Designing a minibinder against an actinomycete TetR family regulator

The chemical problem at this site is a mixed surface. Its helices expose methyl groups and an aromatic ring, with acids, bases and a polar loop close by. A binder has to cover the greasy parts without stranding polar groups away from water. The target is a TetR family transcriptional regulator from Actinomycetes, and the binder has 67 residues.

Target sequence: MPTPRGDAQRREQVLATALTVFATFGYRKTSMDAVAQAADISRPGLYFLFSSKQELFRATMRQELDKALEDVRAALAAPDSDLDARLVAALDAHLGRYVGTNLDEGVDALLEHDTTKLDSMYDDYRAAFRDALAGAISASGGTTGDVTPRQIAEVLAAAGEGWKHRVSDRPQFRDKLTLAVAVAMRP

Starting binder: SAEEMVEEIEEMLESGEISPREAFRIVIKMMMSGRKYNKALKALAKKVLKLMKEEDGDDDEDDDDDD

In silico complex, binder last:
């Protein structure tokens, strides 16, 4: 007999599979049948979980962004790491998940070009990310000169976005993030 | 290697050892694994999706199943 936790895990796995299908073919070319086939469930079973392709897509992207923010917050809270290492890990959690994988360009396209189906979801996520970075910088004892923790967070986010498209794998991305953090956090 | 896996799936598909629907599930799982053969694997994914639609008969070319 399925439990609420077992149902949540099943839903989570369907959504992870759906992300792969959407990222591979794009929103328009993805059908509910294709997702059902990939997830090895019946098409009626998928419709029982999600009443439309748009609802499936929104749930898919919400799960992805929620997981990313959870990982960001965990990275910033890591007790055995200094601030710079925590900032690198948080930026990597935010931007690095698909760097160098089959899904890299597809996920970017879903977040950047299909935004009309997501309303404010991605914008709200990006704001939460910047607030989390700024909060961690502020809590560590402040700033130098006129540059605020929020301004530093904005520069780091922009640098990460820029480097993401200029690296071939995730370790290389982390090297670039380490450089960006070192520069931005220099006294 | 991942190149060998793509070739193996293509051979199994052409021989009929697996159906287009079975190949589709395998290819999507490979896409989820993070392998770096984006071009070859993505090309196979598109080929398999097309074959899967053709196998399903008359309704494969109907555009009403995505909305």

Every complex here is a computed model, so both structures and binding outcomes are predictions rather than measurements. Each candidate is compared with the parent sequence, meaning the best design so far, and all substitutions are in the binder.

1. M30F+K46N. Binder M30 only grazes target N102, while K46 on helix 3 rests against target F25. Following M30F+K46N, the binder is predicted to bind about as strongly as before. F30 finds no lasting contact, and N46 just brushes target F25 and K29. Lysine's packing on the ring seems dispensable here, though new contacts from binder R25 and M52 may compensate. The parent sequence stays.

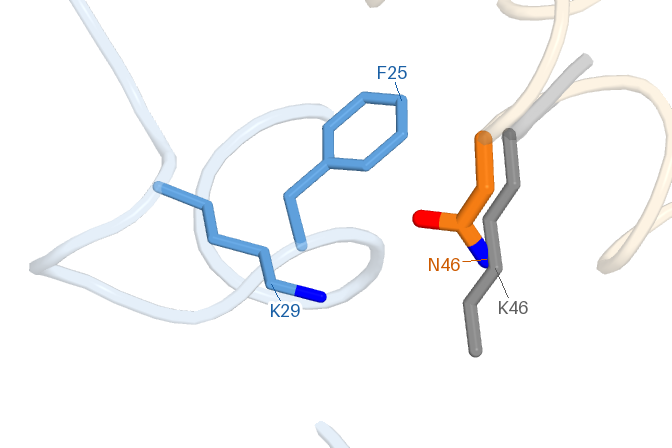
K46N beside target F25 and K29, with the old side chain gray, the new one orange and target residues blue. Here and below, any dashes link polar atoms that lie close in one sampled model; the text counts only contacts that most of the models share.

2. R21K+Y37K. On helix 2, binder R21 forms a salt bridge with target D33 and hydrogen-bonds to target Q37. Binder Y37, in a loop, hardly reaches target N102. The R21K+Y37K variant shows greatly improved predicted binding and becomes the parent sequence. K21 keeps only packing on target Q37, where binder R25 gains a hydrogen bond. K37 lies along target G100, T101 and D104, makes a backbone-to-backbone hydrogen bond with G100 and pairs with E105. A flexible cation suits this acidic stretch, so I suspect K37 drives the gain, although the substitutions are not separated.

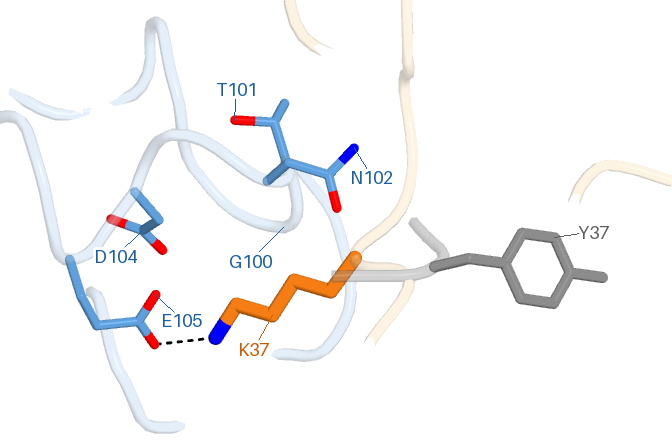
Y37K with target G100, T101, N102, D104 and E105.

3. I28D+M31E. Both sit on helix 2, where I28 packs against target T20, V21, F25 and A38, and M31 against target T24 and N102. I'd call I28D+M31E a big loser for predicted binding. The variant has no reliable docked arrangement. Carboxylates are costly to strip of water, and this largely nonpolar patch probably offers too little in return. Either substitution could be responsible.

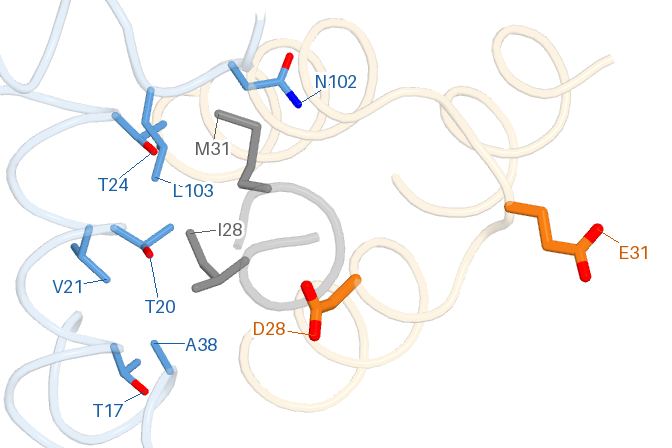
I28D+M31E laid onto the parent's pose, near target T20, V21, T24, A38 and N102.

4. I28F+K53R. Binder I28 occupies that same nonpolar patch, and binder K53 on helix 3 hydrogen-bonds to the backbone of target K29. Modelled I28F+K53R. Verdict: a large predicted loss. Again the binder fails to settle convincingly on the target. Arginine can donate hydrogen bonds as lysine does, so I suspect the phenyl ring, which may be too bulky for the space isoleucine fills.

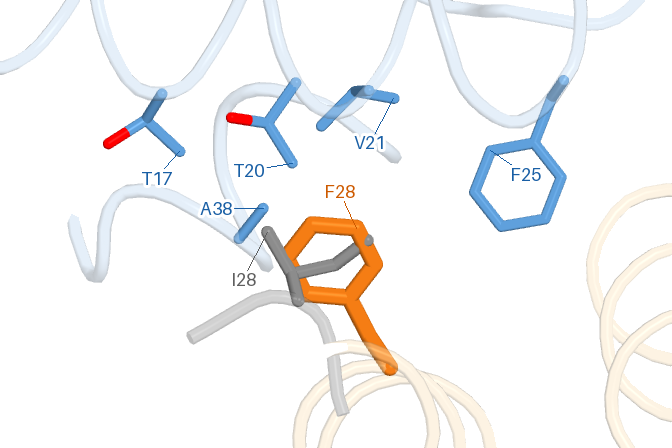
I28F among target T17, T20, V21, F25 and A38.

5. A45Y+L49W. These helix 3 residues both lean on target F25. Following A45Y+L49W, the binder is predicted to bind far more weakly. Both rings touch F25, with Y45 also reaching target T24 and W49 target A34. However, binder I28 loses F25, R25 loses its hydrogen bond to target Q37, and K37 stops packing on target G100. The extra bulk probably displaces better contacts than it makes.

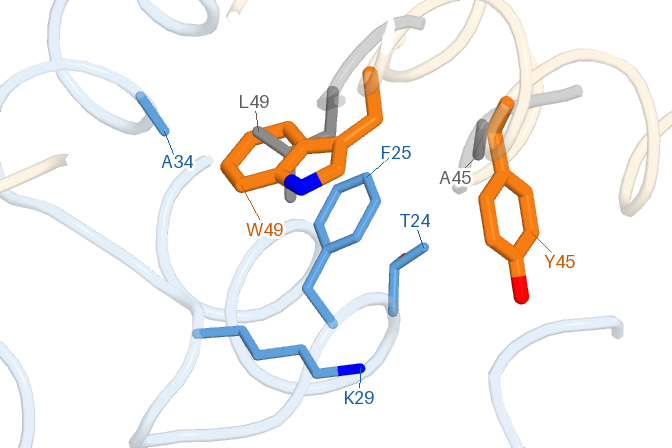
A45Y+L49W with target T24, F25, K29 and A34.

6. E61V+D65E. In the binder's acidic tail, E61 skims target R28, T30, S31 and K53, while D65 touches target R28 and forms a salt bridge with K117. The E61V+D65E variant shows essentially unchanged predicted binding. Neither new residue holds a contact. An exposed salt bridge from a presumably mobile tail may be worth little, since water competes for both charges. The parent sequence stays.

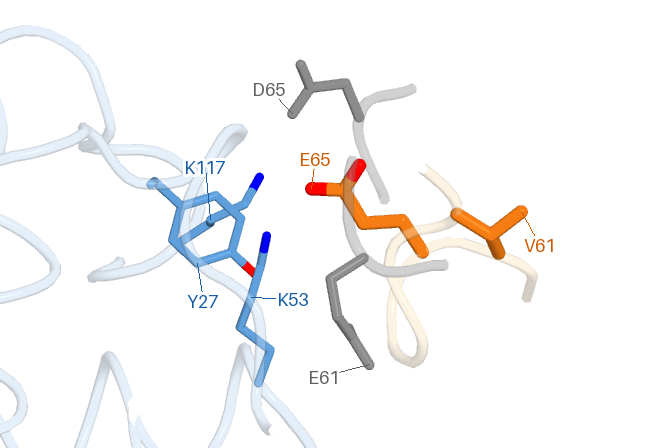
E61V+D65E, with the old binder laid onto the new pose, near target Y27, K53 and K117.

7. L49Q+D62S. Binder L49 packs on target F25, and D62 in the tail makes only glancing contact with target K53. I'd call L49Q+D62S a loser for predicted binding. Q49 still touches F25 and adds a hydrogen bond to the backbone of target K29, while S62 grazes target R43. The new bond may not repay replacing a hydrocarbon with an amide beside the ring, though the lost tail charge could also contribute.

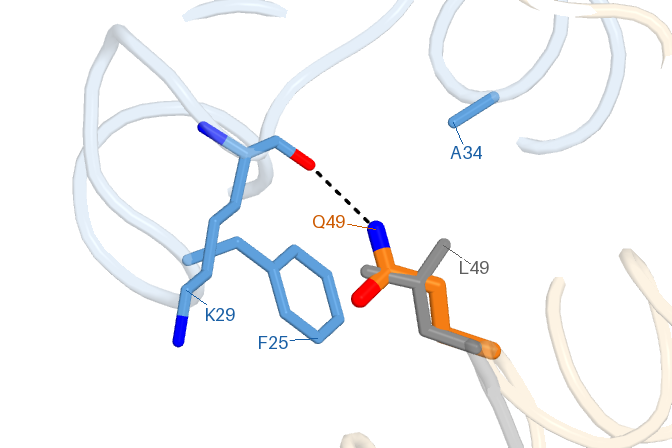
L49Q with target F25, K29 and A34.

8. D58E+D66Y. Binder D58 sits near the like charge of target D33, and D66 just reaches target K117. Modelled D58E+D66Y. Verdict: neutral for predicted binding. Neither replacement has a persistent partner on the target. Any relief of repulsion appears too small to matter, and the parent sequence stays.

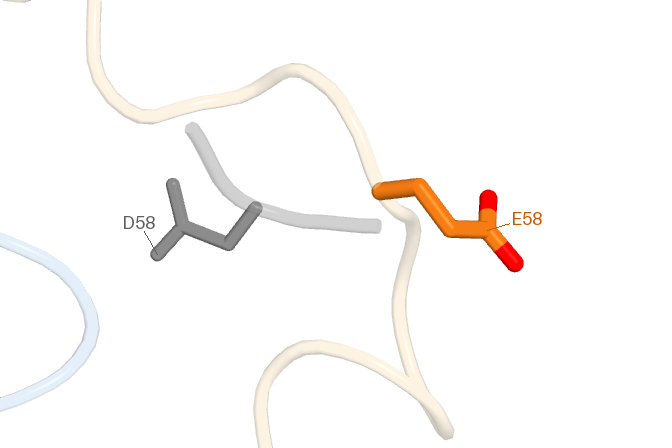
D58E, with the old binder laid onto the new pose and no target residue close enough to draw.

9. F24K+D60E. Binder F24 on helix 2 nestles against target F25, A34 and A38, while D60 has no regular partner. Following F24K+D60E, the binder is predicted to bind far more weakly. No trustworthy pose emerges. D60E is a conservative change in the tail, so the likelier cause is trading a well-packed ring for a charge amid nonpolar side chains.

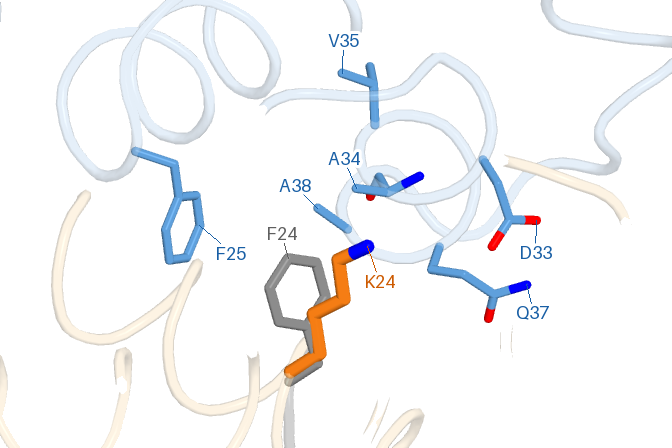
F24K laid onto the parent's pose, near target F25, A34, Q37 and A38.

10. M31F+D56S. Binder M31 contacts target T24 and N102, and D56 at the end of helix 3 lies close to another acid, target D33. The M31F+D56S variant shows sharply reduced predicted binding. S56 makes no lasting contact. F31 spreads over target T20, T24, N102 and L103, but binder I28 and K46 both come off target F25. My reading is that the rigid ring gains its contacts by disturbing the fit nearby.

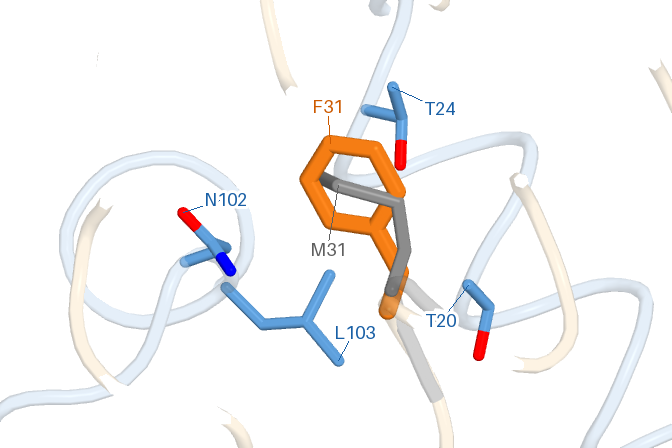
M31F with target T20, T24, N102 and L103.

11. K36L+A45V. Binder K36 lightly brushes the target's G100 to N102 loop, and A45 sits against target F25. I'd call K36L+A45V a heavy loser for predicted binding. L36 remains marginal, while V45 touches target T24 as well as F25. Binder I28 and K46 lose F25, and R25 loses its hydrogen bond. The resemblance to candidate 5 suggests that position 45 has little room beyond a methyl group, although neither candidate changes it alone.

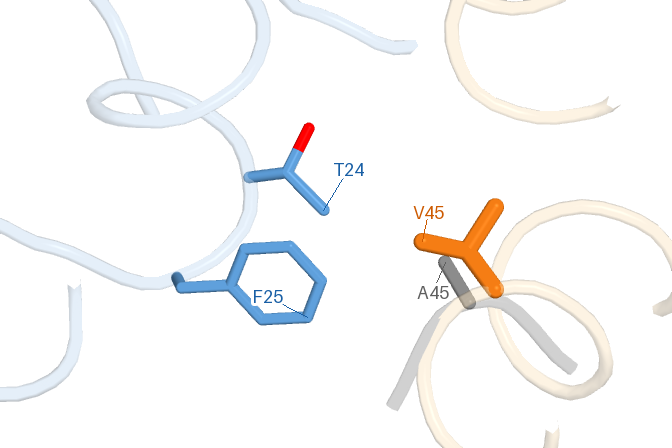
A45V against target T24 and F25.

12. K37H+D56S. Binder K37 runs along the target loop and pairs with target E105, while D56 neighbors target D33. Modelled K37H+D56S. Verdict: a predicted loss. H37 keeps the backbone bond to target G100 and packing on T101, but loses D104 and the E105 salt bridge. Shorter and mostly uncharged, histidine seems a poor stand-in. S56 again has no partner, and since it also appears in candidate 10, the steeper loss there points toward M31F.

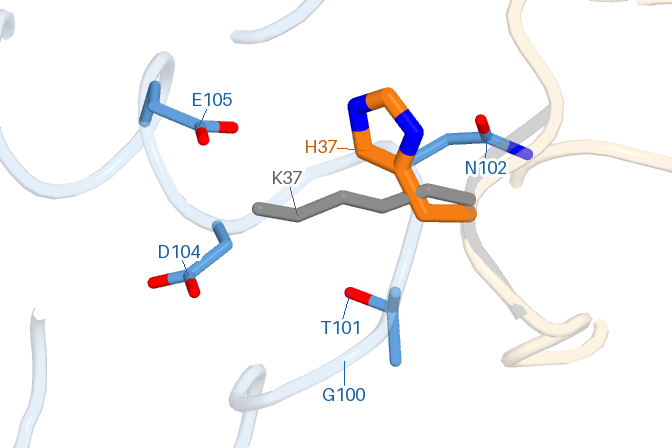
K37H with target G100, T101, N102, D104 and E105.

13. K53R+D58E. Binder K53 donates a hydrogen bond to the backbone of target K29, and D58 lies near target D33. Following K53R+D58E, the binder is predicted to bind about as strongly as before. R53 preserves that bond, and E58 adds one to target S31 without evident benefit. Arginine's apparent tolerance here strengthens the case against I28F in candidate 4. The parent sequence stays.

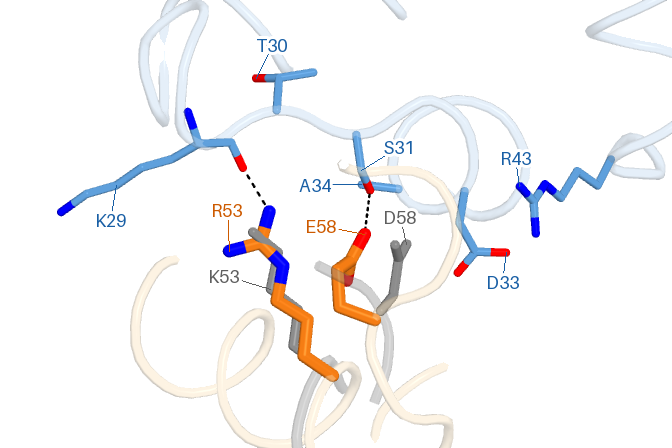
K53R+D58E near target K29, S31, D33 and R43.

14. L49F+M52L. On helix 3, L49 touches target F25, and M52 touches target A34 and Q37. The L49F+M52L variant shows roughly unchanged predicted binding. F49 packs on target F25 and K29, while L52 keeps only Q37. Binder A45 slips off F25, and R25 and K37 each give up an interaction. Both replacements remain hydrophobic, which may be why gains and losses balance. The parent sequence stays.

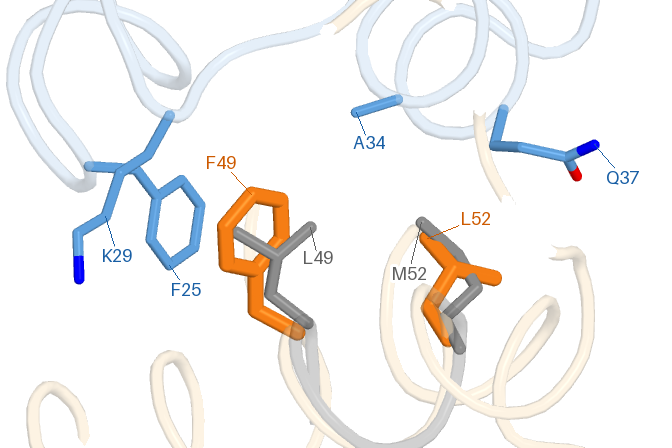
L49F+M52L with target F25, K29, A34 and Q37.

15. M31T+K46H. Binder M31 lies against target T24 and N102, and K46 against target F25. I'd call M31T+K46H a winner for predicted binding, and it becomes the parent sequence. T31 packs on target T20 and L103 instead, while H46 stays on F25. A compact, uncharged threonine may fit where phenylalanine crowds and glutamate brings a charge. Histidine's ring may also suit F25, so the credit cannot be divided.

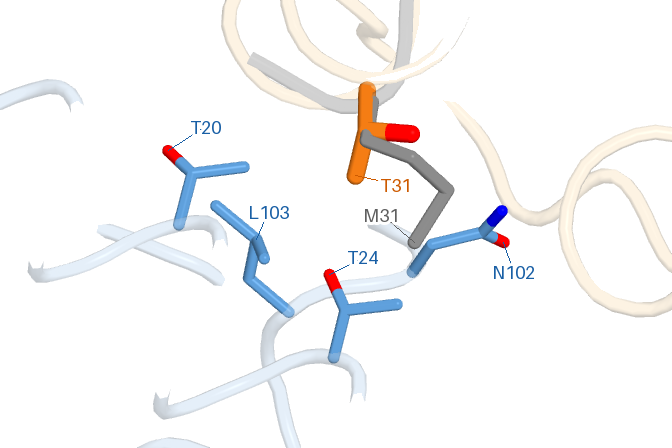
M31T with target T20, T24, N102 and L103.

16. M32K+K36E. Binder M32 on helix 2 covers target A16, T17 and T20, while K36 barely reaches the target loop. Modelled M32K+K36E. Verdict: a predicted loss. K32 retains A16 and T20 but loses T17, and E36 remains peripheral. A charged tip probably suits these methyl groups less well than methionine does, though adding an acid near the target's acidic stretch may also hurt.

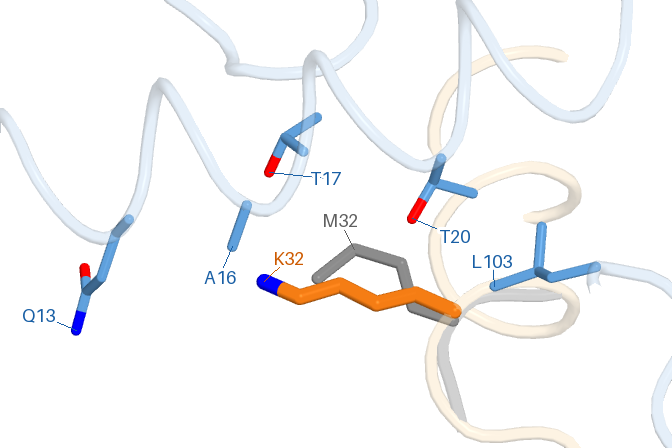
M32K near target A16, T17, T20 and L103.

17. D62A+D64V. In the current parent, tail residue D62 packs on target S31, hydrogen-bonds to the backbone of target M32 and D33, and pairs with target R43. D64 has no consistent contact. Following D62A+D64V, the binder is predicted to bind about as strongly as before. A62 merely grazes target R28, and V64 finds no partner. Losing that network at so little cost suggests that the tail has no single required position. The parent sequence stays.

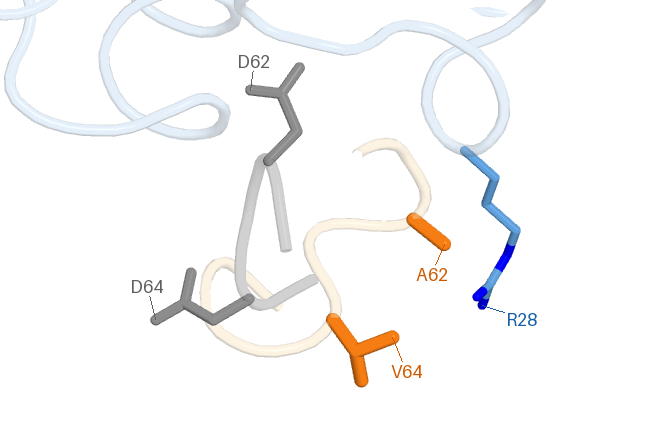
D62A+D64V, with the old binder laid onto the new pose, near target R28.

18. K21R+L41S. Binder K21 packs on target Q37, and L41 on helix 3 only skims target N102. The K21R+L41S variant shows reduced predicted binding. R21 packs on Q37 without recovering its original salt bridge, and S41 still skims N102. The contacts don't explain the loss. Serine might weaken the binder's own helix or core, but that is a guess.

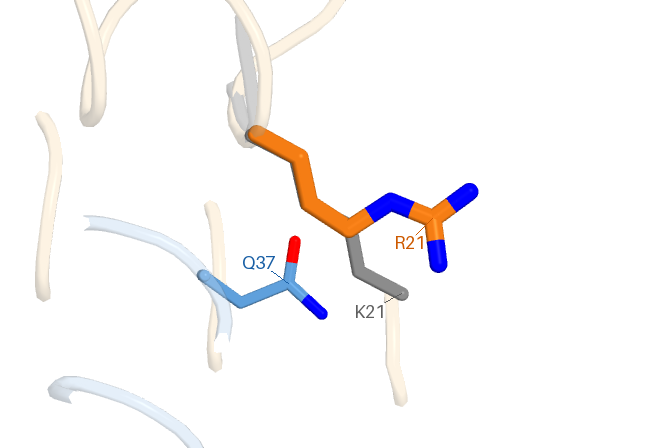
K21R beside target Q37.

The best design overall is candidate 15, which carries R21K+Y37K+M31T+K46H and is predicted to bind far better than the starting binder, with a confidently modelled interface.

Final binder: SAEEMVEEIEEMLESGEISPKEAFRIVIKMTMSGRKKNKALKALAHKVLKLMKEEDGDDDEDDDDDD

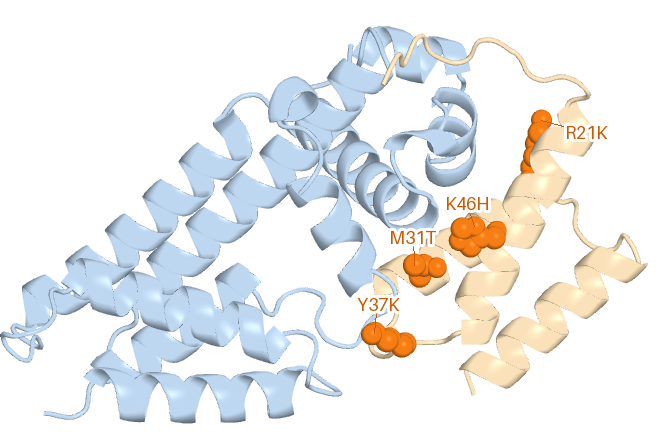
The final complex, with the target pale blue, the binder pale orange and side chains that differ from the start as orange spheres.

So what does this target want? Since substitutions come in pairs, each preference is an inference. The predictions favor closely fitted nonpolar side chains on binder helix 2: phenylalanine at 24, isoleucine at 28 and methionine at 32, together covering target A16, T17, T20, V21, F25, A34 and A38. A compact threonine suits binder position 31. On helix 3, facing target F25, they favor alanine at 45 and leucine or phenylalanine at 49, with histidine at 46 in the best design.

Around that core, the models favor lysine at binder position 37 to reach target E105, and they retain binder K21 and R25 against target Q37. Either lysine or arginine serves at binder position 53, and the acidic tail tolerates considerable change. They disfavor charges at binder positions 24, 28, 31 and 32, larger side chains at 28 and 45, phenylalanine at 31, and glutamine at 49. Above all, they argue against adding bulk that pulls binder I28 away from target F25.